Nanobody variants against a Hypocreales amine oxidase

The target was an amine oxidase from Hypocreales, possibly one domain of it: MAFRTLSSRVIASSVLAALAAGGTYGFLVHRRISATDASKITIFDTTPDSFQQSLSVSEIVNARKHQQVEDSRFITLEIPPQHQHITDEVLLARFAKGYFGGLVLSPERILLKAIGLNLTKFTTIENQATVARFWSTKDLSDHKLPPLHSVLYGVFQVLDIKLPQKNDTKSQQGSTESYIDFGFGRDQRQFVGVHRFSVVRPNDRPPTGQRTVQIHRQSMTCNPTVNRPVGPGFLYHFHNIYAQLLFREAVAEVSVALNQVPEGV

The starting nanobody (VHH), numbered sequentially rather than by an antibody scheme: QLQLVESGGGLVQAGGSLRLSCTASGSLLIMGWFRQGPGKEREFVASINVDDGDTYYADSVKGRFTISRDNAKNTLYLQMNSLKSEDTAVYYCAAWTDAYRPPENIHWGKGTRVTVSS

The predicted pose of the binder on its target:
Amino acid sequence: MAFRTLSSRVIASSVLAALAAGGTYGFLVHRRISATDASKITIFDTTPDSFQQSLSVSEIVNARKHQQVEDSRFITLEIPPQHQHITDEVLLARFAKGYFGGLVLSPERILLKAIGLNLTKFTTIENQATVARFWSTKDLSDHKLPPLHSVLYGVFQVLDIKLPQKNDTKSQQGSTESYIDFGFGRDQRQFVGVHRFSVVRPNDRPPTGQRTVQIHRQSMTCNPTVNRPVGPGFLYHFHNIYAQLLFREAVAEVSVALNQVPEGV
Amino acid sequence: QLQLVESGGGLVQAGGSLRLSCTASGSLLIMGWFRQGPGKEREFVASINVDDGDTYYADSVKGRFTISRDNAKNTLYLQMNSLKSEDTAVYYCAAWTDAYRPPENIHWGKGTRVTVSS
């Protein structure tokens, strides 16, 4: 046997380093997502009417009502007694931090930062030149959502935010929903979509026991200019796996927040 | 089908200039240049948004390289001035068709070699 060239040694070392890096990444991702029990996640290939009729879907990304691909999932979490006052905004901010700031998205985030350009544009949103643009995971707050119309990594633009108001009658008599919508793509091109992160608090308080919250991710994609199907069907399974990993890491970040000691009195 | 054809590489002395070209077919959103030096990983050089004309540069080439595009000819250019020996690499044209499409989103050319002699 003869390893006869410096090029062969460099190639072999590069392959070993890549395998070690890939194995380390997979191990760290596995550790992160293991905090979220996948068997407790409910998945649908449809989305609720409230999402479909939203500003983000019905007016911004799919106003022409073209064919779309839908996906939604949710998990129910118990709120520990020490966090009975945790706000919907904090829950959503931690979910978004886990989703956009986590390990699962990191290869995509690294590429988007390298490109360094704004890839998303919706013509219905004015003042695109003046919207806030964030390129670092350090810009993802533990307790505040990014502002309306701000853009993460040149791609994910905040299309809509709904948080509880003091006089919201649904919070008094039924389930309430708070959400943030992230849009992506260009409405004058052939691919757009929306990710909605939402929290729902059931108004069914048990006489005893902990309160719960549901955390949802609702998603749609379409071709906004031509009414045709989006993408090849064989990629459906890859996207399901990727979406599940992203969701599990995002929930794991929420669980970290729920295990922290609340800030003082 | 998206096809990318690079040209313009060659041998040049340090301090000299070269202009790389990439002719593309198809509908594009982002075009860019990457390079791979001997024994190194492929690295970003510059990018341009076809719709807006916005550009972005790696720090190592800022002020020396200029990316541009001729929309009529569907051709991407990289003007490389004040070349250094560290710029020796195979330069790859890259293109994206849409901002967030499934795995066919990035396309690569075959590359063109640039050698900067001291």

Every structure and binding outcome here is a computed prediction, not a measurement.

1. The first candidate was L29W/D54Y/Y56T. Predicted outcome: a large loss of affinity relative to the start. Binder L29 had rested against target R186 and R189, binder Y56 had covered target I115, G116 and L117, and binder D54 had only grazed that last residue. The variant could not be placed reliably. Threonine may have been too small to replace the aromatic ring, but no substitution was isolated.

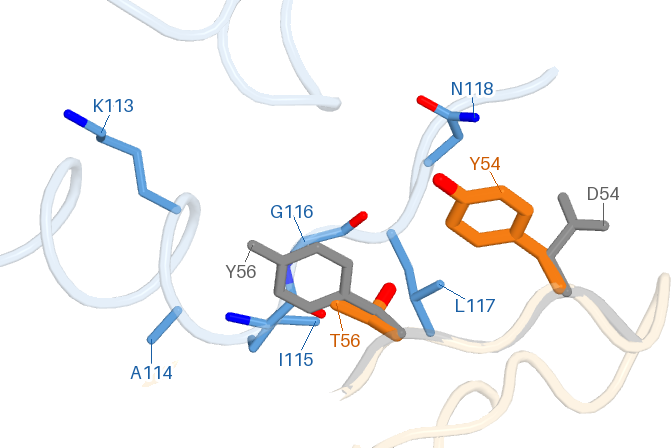
Y56T and D54Y laid onto the earlier pose near target I115, G116 and L117, with old side chains gray, new ones orange and target residues blue. Dashes in these pictures mark polar contacts in a single prediction; the text follows the consensus of the predictions, so the two can differ.

2. With L29Y alone, the binder was predicted to hold the target far less tightly. The leucine had lain against target R186 and R189, and with tyrosine there was no dependable model of the complex. That left no new contacts to explain the loss.

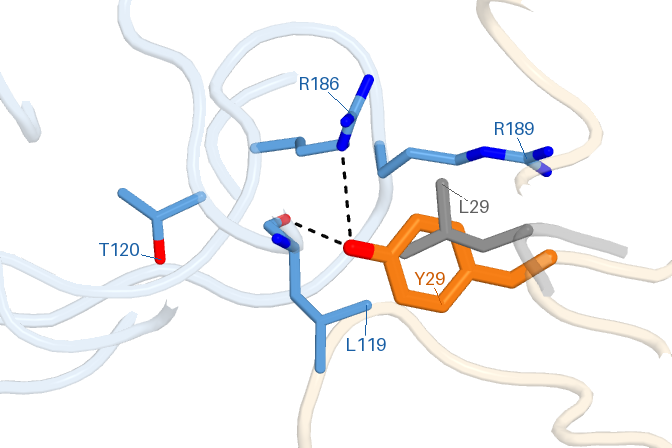
L29Y beside target L119, T120, R186 and R189.

3. Bottom line on L29W/N49H/Y100R: much poorer predicted binding. Besides changing binder L29, this replaced N49, which had hydrogen-bonded to the backbone of target N118, and Y100, which had hydrogen-bonded to target E108 and leaned on target F191. No convincing pose emerged, and any of the substitutions could have been responsible.

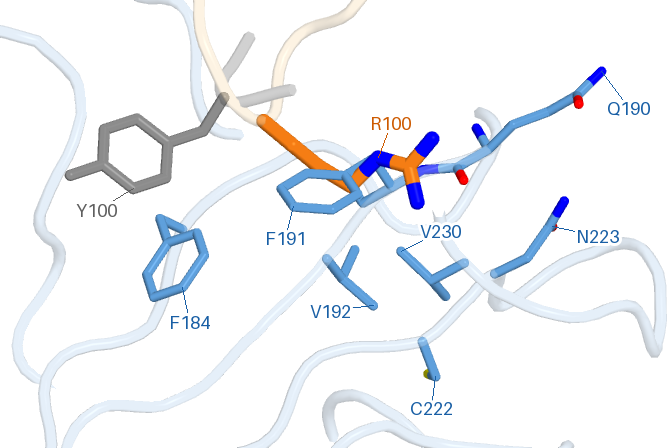
Y100R laid onto the earlier pose near target F184, Q190 and F191.

4. When N49H was introduced alone, what we saw was far looser predicted binding, with no trustworthy pose. The likely reading is that histidine's bulkier ring could not reproduce the hydrogen bond from the small asparagine amide to the backbone of target N118.

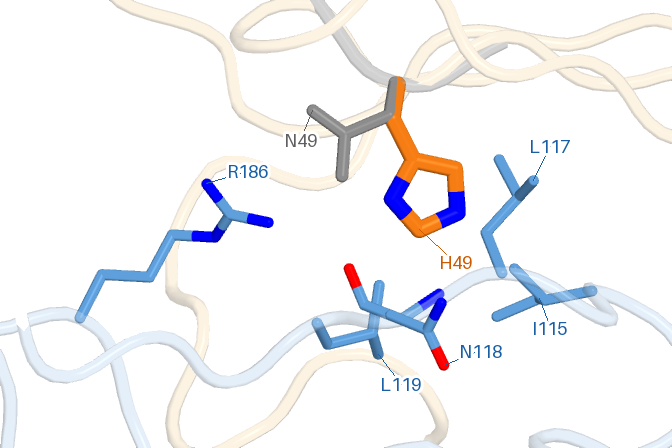
N49H laid onto the earlier pose near target L117, N118 and L119.

5. Next came L28D/D52Y/D98L. Predicted outcome: a steep drop in affinity. The backbone of binder L28 had hydrogen-bonded to target R189, binder D52 had formed salt bridges with target K121 and R186, and binder D98 had brushed target R189 to F191. Removing an acid from that basic patch may have hurt, but the variant had no reliable pose to check.

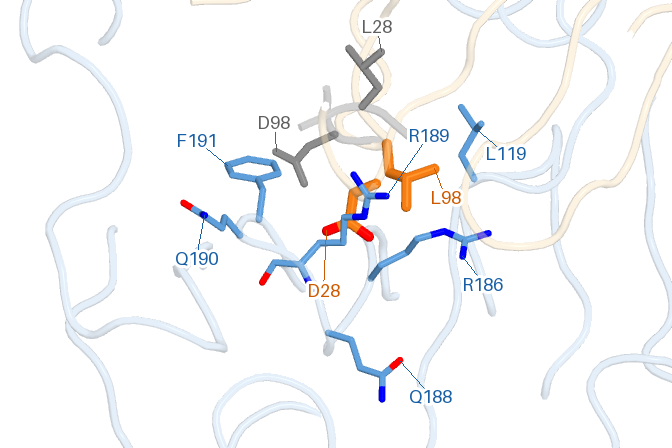
D98L and L28D laid onto the earlier pose near target R186, R189, Q190 and F191.

6. With L28T/L29I/W96G, the modelled binder appeared to bind much less tightly. Binder L28 and L29 had met the target loop carrying R189, while binder W96 had sat against target I115. No clear bound arrangement was found, so the contacts could not show which change mattered.

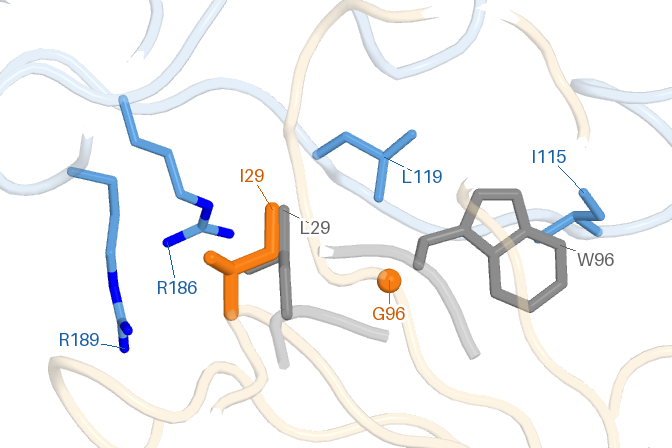
L29I and W96G with target I115, L119, R186 and R189.

7. Bottom line on D98N/E104D/N105K: far poorer computed binding, and no credible pose. Binder D98 had only skimmed target R189, Q190 and F191, and binder E104 and N105 had made no lasting contact, so the contacts did not explain it. The start remained the best design so far.

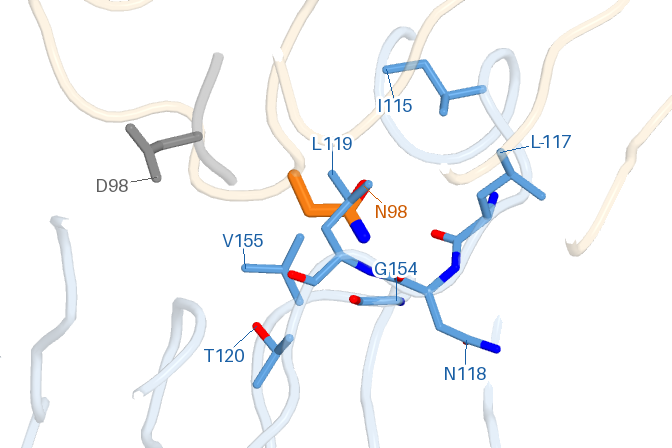
D98N laid onto the earlier pose, with target L117, N118, L119 and V155.

8. When P103I was introduced, what we saw was much tighter predicted binding. The proline had touched target L235, whereas the isoleucine settled against target P107, E108 and L111. Elsewhere, binder F34 reached target L111, binder Y56 reached target A114, and binder Y100 hydrogen-bonded to target H195, while binder I30 left target L117. Trading a rigid proline for a branched hydrophobic residue probably let the loop refit against the target helix. P103I was carried forward.

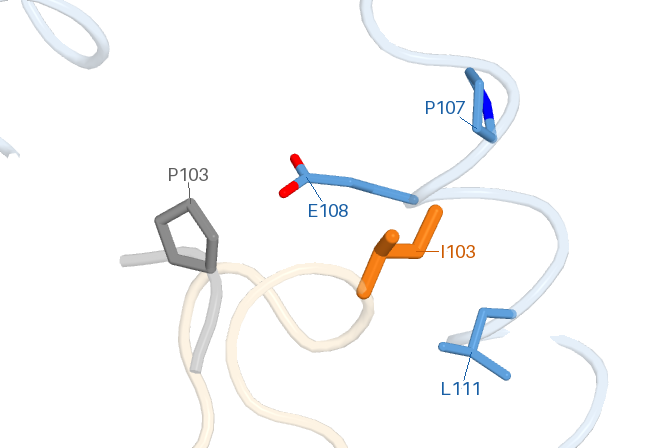
P103I, with the old binder laid onto the new pose, beside target P107, E108 and L111.

9. R101S/I103G/N105K was built on that design. Predicted outcome: a large loss of affinity. Binder R101 had contacted target E108 and hydrogen-bonded to target H239, while serine met target F191 instead. Glycine gave up the isoleucine's contacts with target P107, E108 and L111, and binder position 105 stayed unengaged. Binder P102 also left target L111 and L112. Lost hydrophobic packing plausibly outweighed the gains elsewhere, such as a hydrogen bond from binder Y100 to target E108.

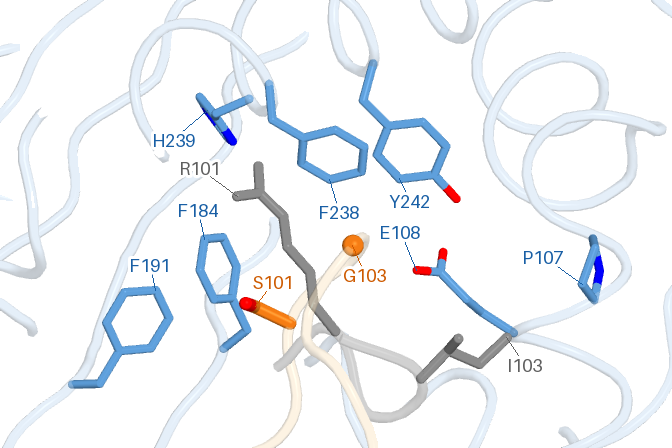
R101S and I103G with target P107, E108, F191 and H239.

10. With W96S/R101T/E104G, the binder was predicted to bind more tightly. Serine lost the tryptophan's packing against target L111 and I115. Threonine kept contact with target E108 but not H239, and glycine traded the glutamate's hydrogen bond to target H239 for a faint touch on E108. Binder N49 picked up target L117. Contacts were mostly lost, so they did not explain the gain, though smaller side chains may have eased the loop's fit. All three substitutions joined P103I in the best design so far.

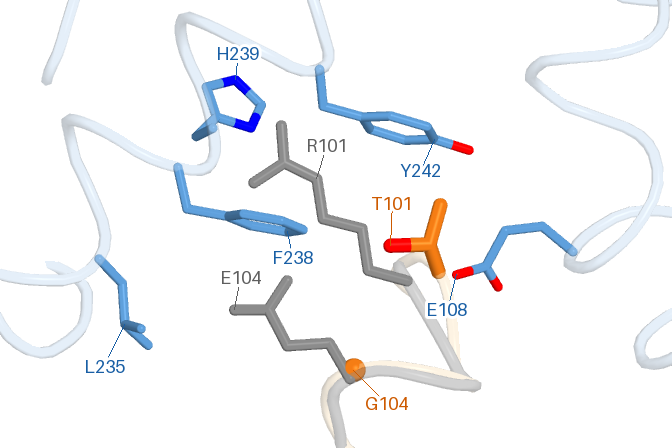
R101T and E104G near target E108, F238, H239 and Y242.

11. Bottom line on L28T/T101R/I106Y: much poorer predicted binding. Binder L28 had held target R189 through its backbone, binder T101 had touched target E108, and binder I106 had lacked a stable partner. The variant could not be positioned with confidence. Arginine had been tolerated at 101 earlier, so any trouble it caused presumably depended on the surrounding sequence.

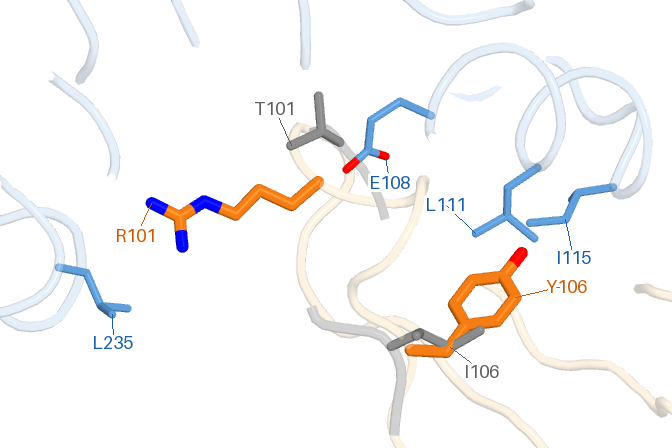
T101R and I106Y laid onto the earlier pose near target E108, L111 and I115.

12. When L28T/I30V/I106Y was introduced, what we saw was tighter predicted binding. Binder T28 kept the backbone hydrogen bond to target R189, V30 still met target L119, and Y106 now lay against target L111 and I115, a hydrophobic helix face suited to a broad ring. Binder Y100 shifted from target F191 to hydrogen-bond with E108, and the binder's T97 backbone engaged target R189. Binder T101 and P102 let go of target E108 and L111, respectively. All three substitutions were kept. Since the previous candidate shared L28T and I106Y, the difference lay at position 30, position 101 or both.

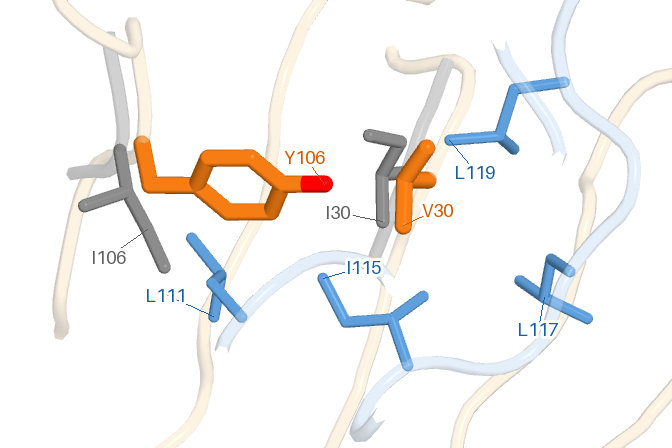
I30V and I106Y with target L111, I115, L117 and L119.

13. L29Y was then tried in this background. Predicted outcome: essentially no change in affinity. Tyrosine kept the leucine's contacts with target R186 and R189, added packing on target L119, and hydrogen-bonded to R186 and the L119 backbone. Binder S27 gained a hydrogen bond to target R189 and binder D52 a salt bridge to target K121, but binder N49 lost its bond to target N118. These effects may have cancelled, and L29 stayed. The contrast with candidate 2 showed how much a substitution can depend on its background.

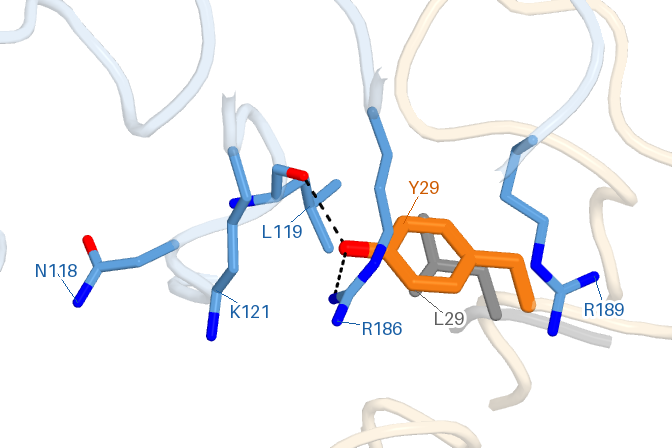
L29Y among target N118, L119, K121, R186 and R189.

14. With V30Y, the modelled binder appeared to bind far less tightly. Valine, like isoleucine before it, had nestled against target L119, whereas tyrosine gave no reliable pose. The site probably had room for a compact aliphatic side chain but not a large ring.

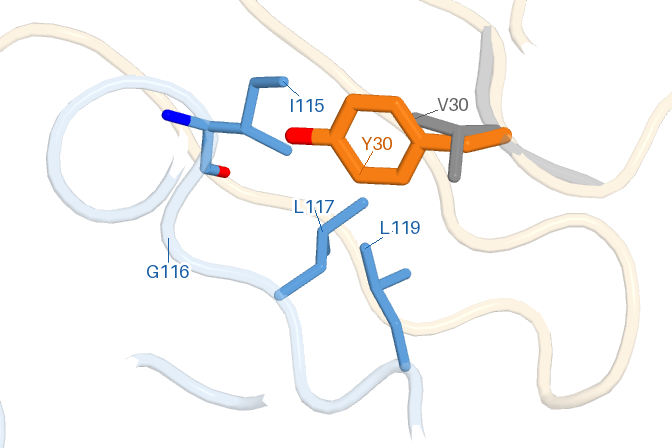
V30Y laid onto the earlier pose near target I115, L117 and L119.

15. Bottom line on Y106R: much poorer computed binding. The tyrosine had covered target L111 and I115, and with arginine no convincing complex formed in the model. A flexible, charged side chain was probably a poor match for that nonpolar surface.

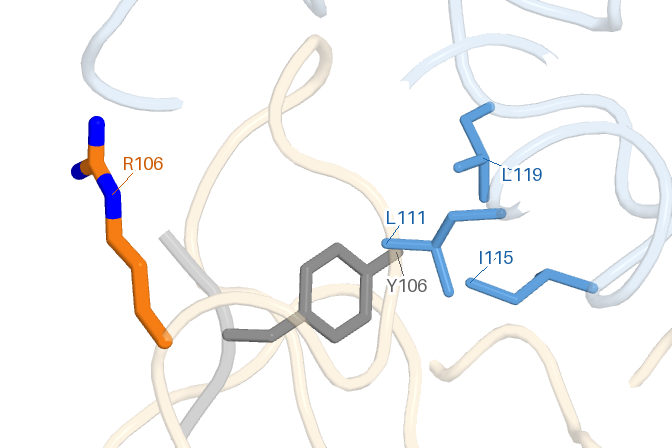
Y106R laid onto the earlier pose near target L111, I115 and L119.

16. When L29R/D54G/Y106K was introduced, what we saw was far looser predicted binding, in a different pose. Binder position 29 left target R186 and R189 and hydrogen-bonded to the backbones of target S39 and I41. Binder G54 grazed target T76, and binder K106 had no steady partner. Repulsion from the target arginines and loss of the ring at 106 could both have contributed. None of these substitutions was kept.

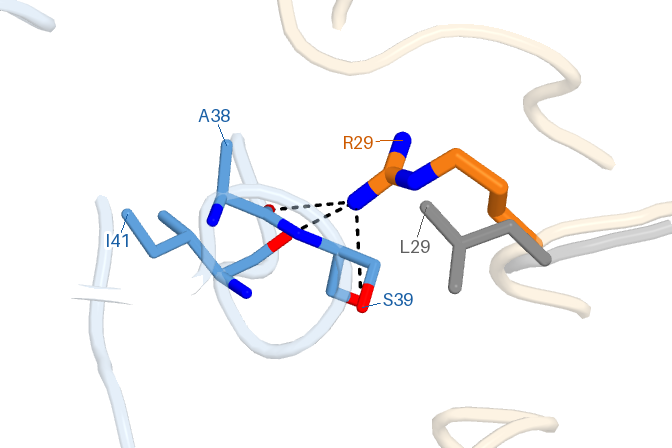
L29R, with the old binder laid onto the new pose, beside target A38, S39 and I41.

The best design overall was candidate 12, which carried L28T/I30V/W96S/R101T/P103I/E104G/I106Y and was predicted to bind far better than the start, with a confidently modelled interface: QLQLVESGGGLVQAGGSLRLSCTASGSTLVMGWFRQGPGKEREFVASINVDDGDTYYADSVKGRFTISRDNAKNTLYLQMNSLKSEDTAVYYCAASTDAYTPIGNYHWGKGTRVTVSS

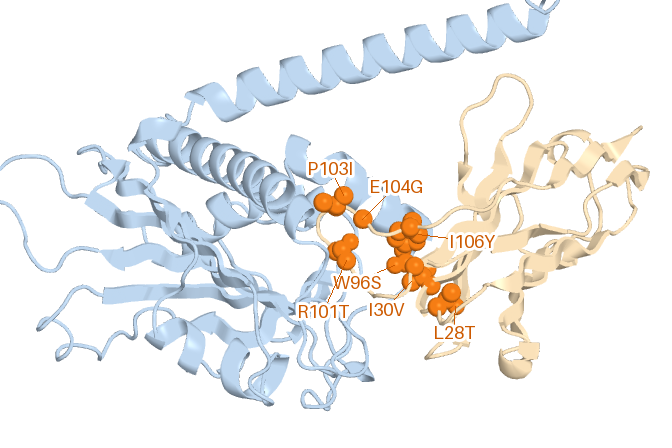
The whole final complex, with the target pale blue, the binder pale orange and side chains that differ from the start as orange spheres.

For this target, the predictions favor hydrophobic cover over the helix face at L111, A114 and I115, supplied by the binder's aromatic F34, F44, Y56 and Y106. Along the adjoining target stretch from I115 to L119, they favor small polar binder residues that hydrogen-bond to the backbone (S47 and N49), plus a compact aliphatic residue at 30. Target R186 and R189 pair with the binder's acidic D51 and D52, with packing from L29 and backbone hydrogen bonds from T28 and T97.

In the binder's long loop, the predictions favor tyrosine at 100, which hydrogen-bonded to target E108 and lay against target V155, F156 and F184. Binder D98, T101 and P102 gathered around target F191. Isoleucine over proline at 103 was the only gain traced to a single substitution, although its partner had shifted to target F238 in the final model.

The predictions argue against histidine at binder position 49, tyrosine at 30 and positive charge at 106. Glycine at 103 and removal of the acid at 52 also look risky, but were tried only alongside other changes. Tyrosine at 29 was neutral at best, so a substitution's predicted effect is worth rechecking whenever the rest of the binder changes.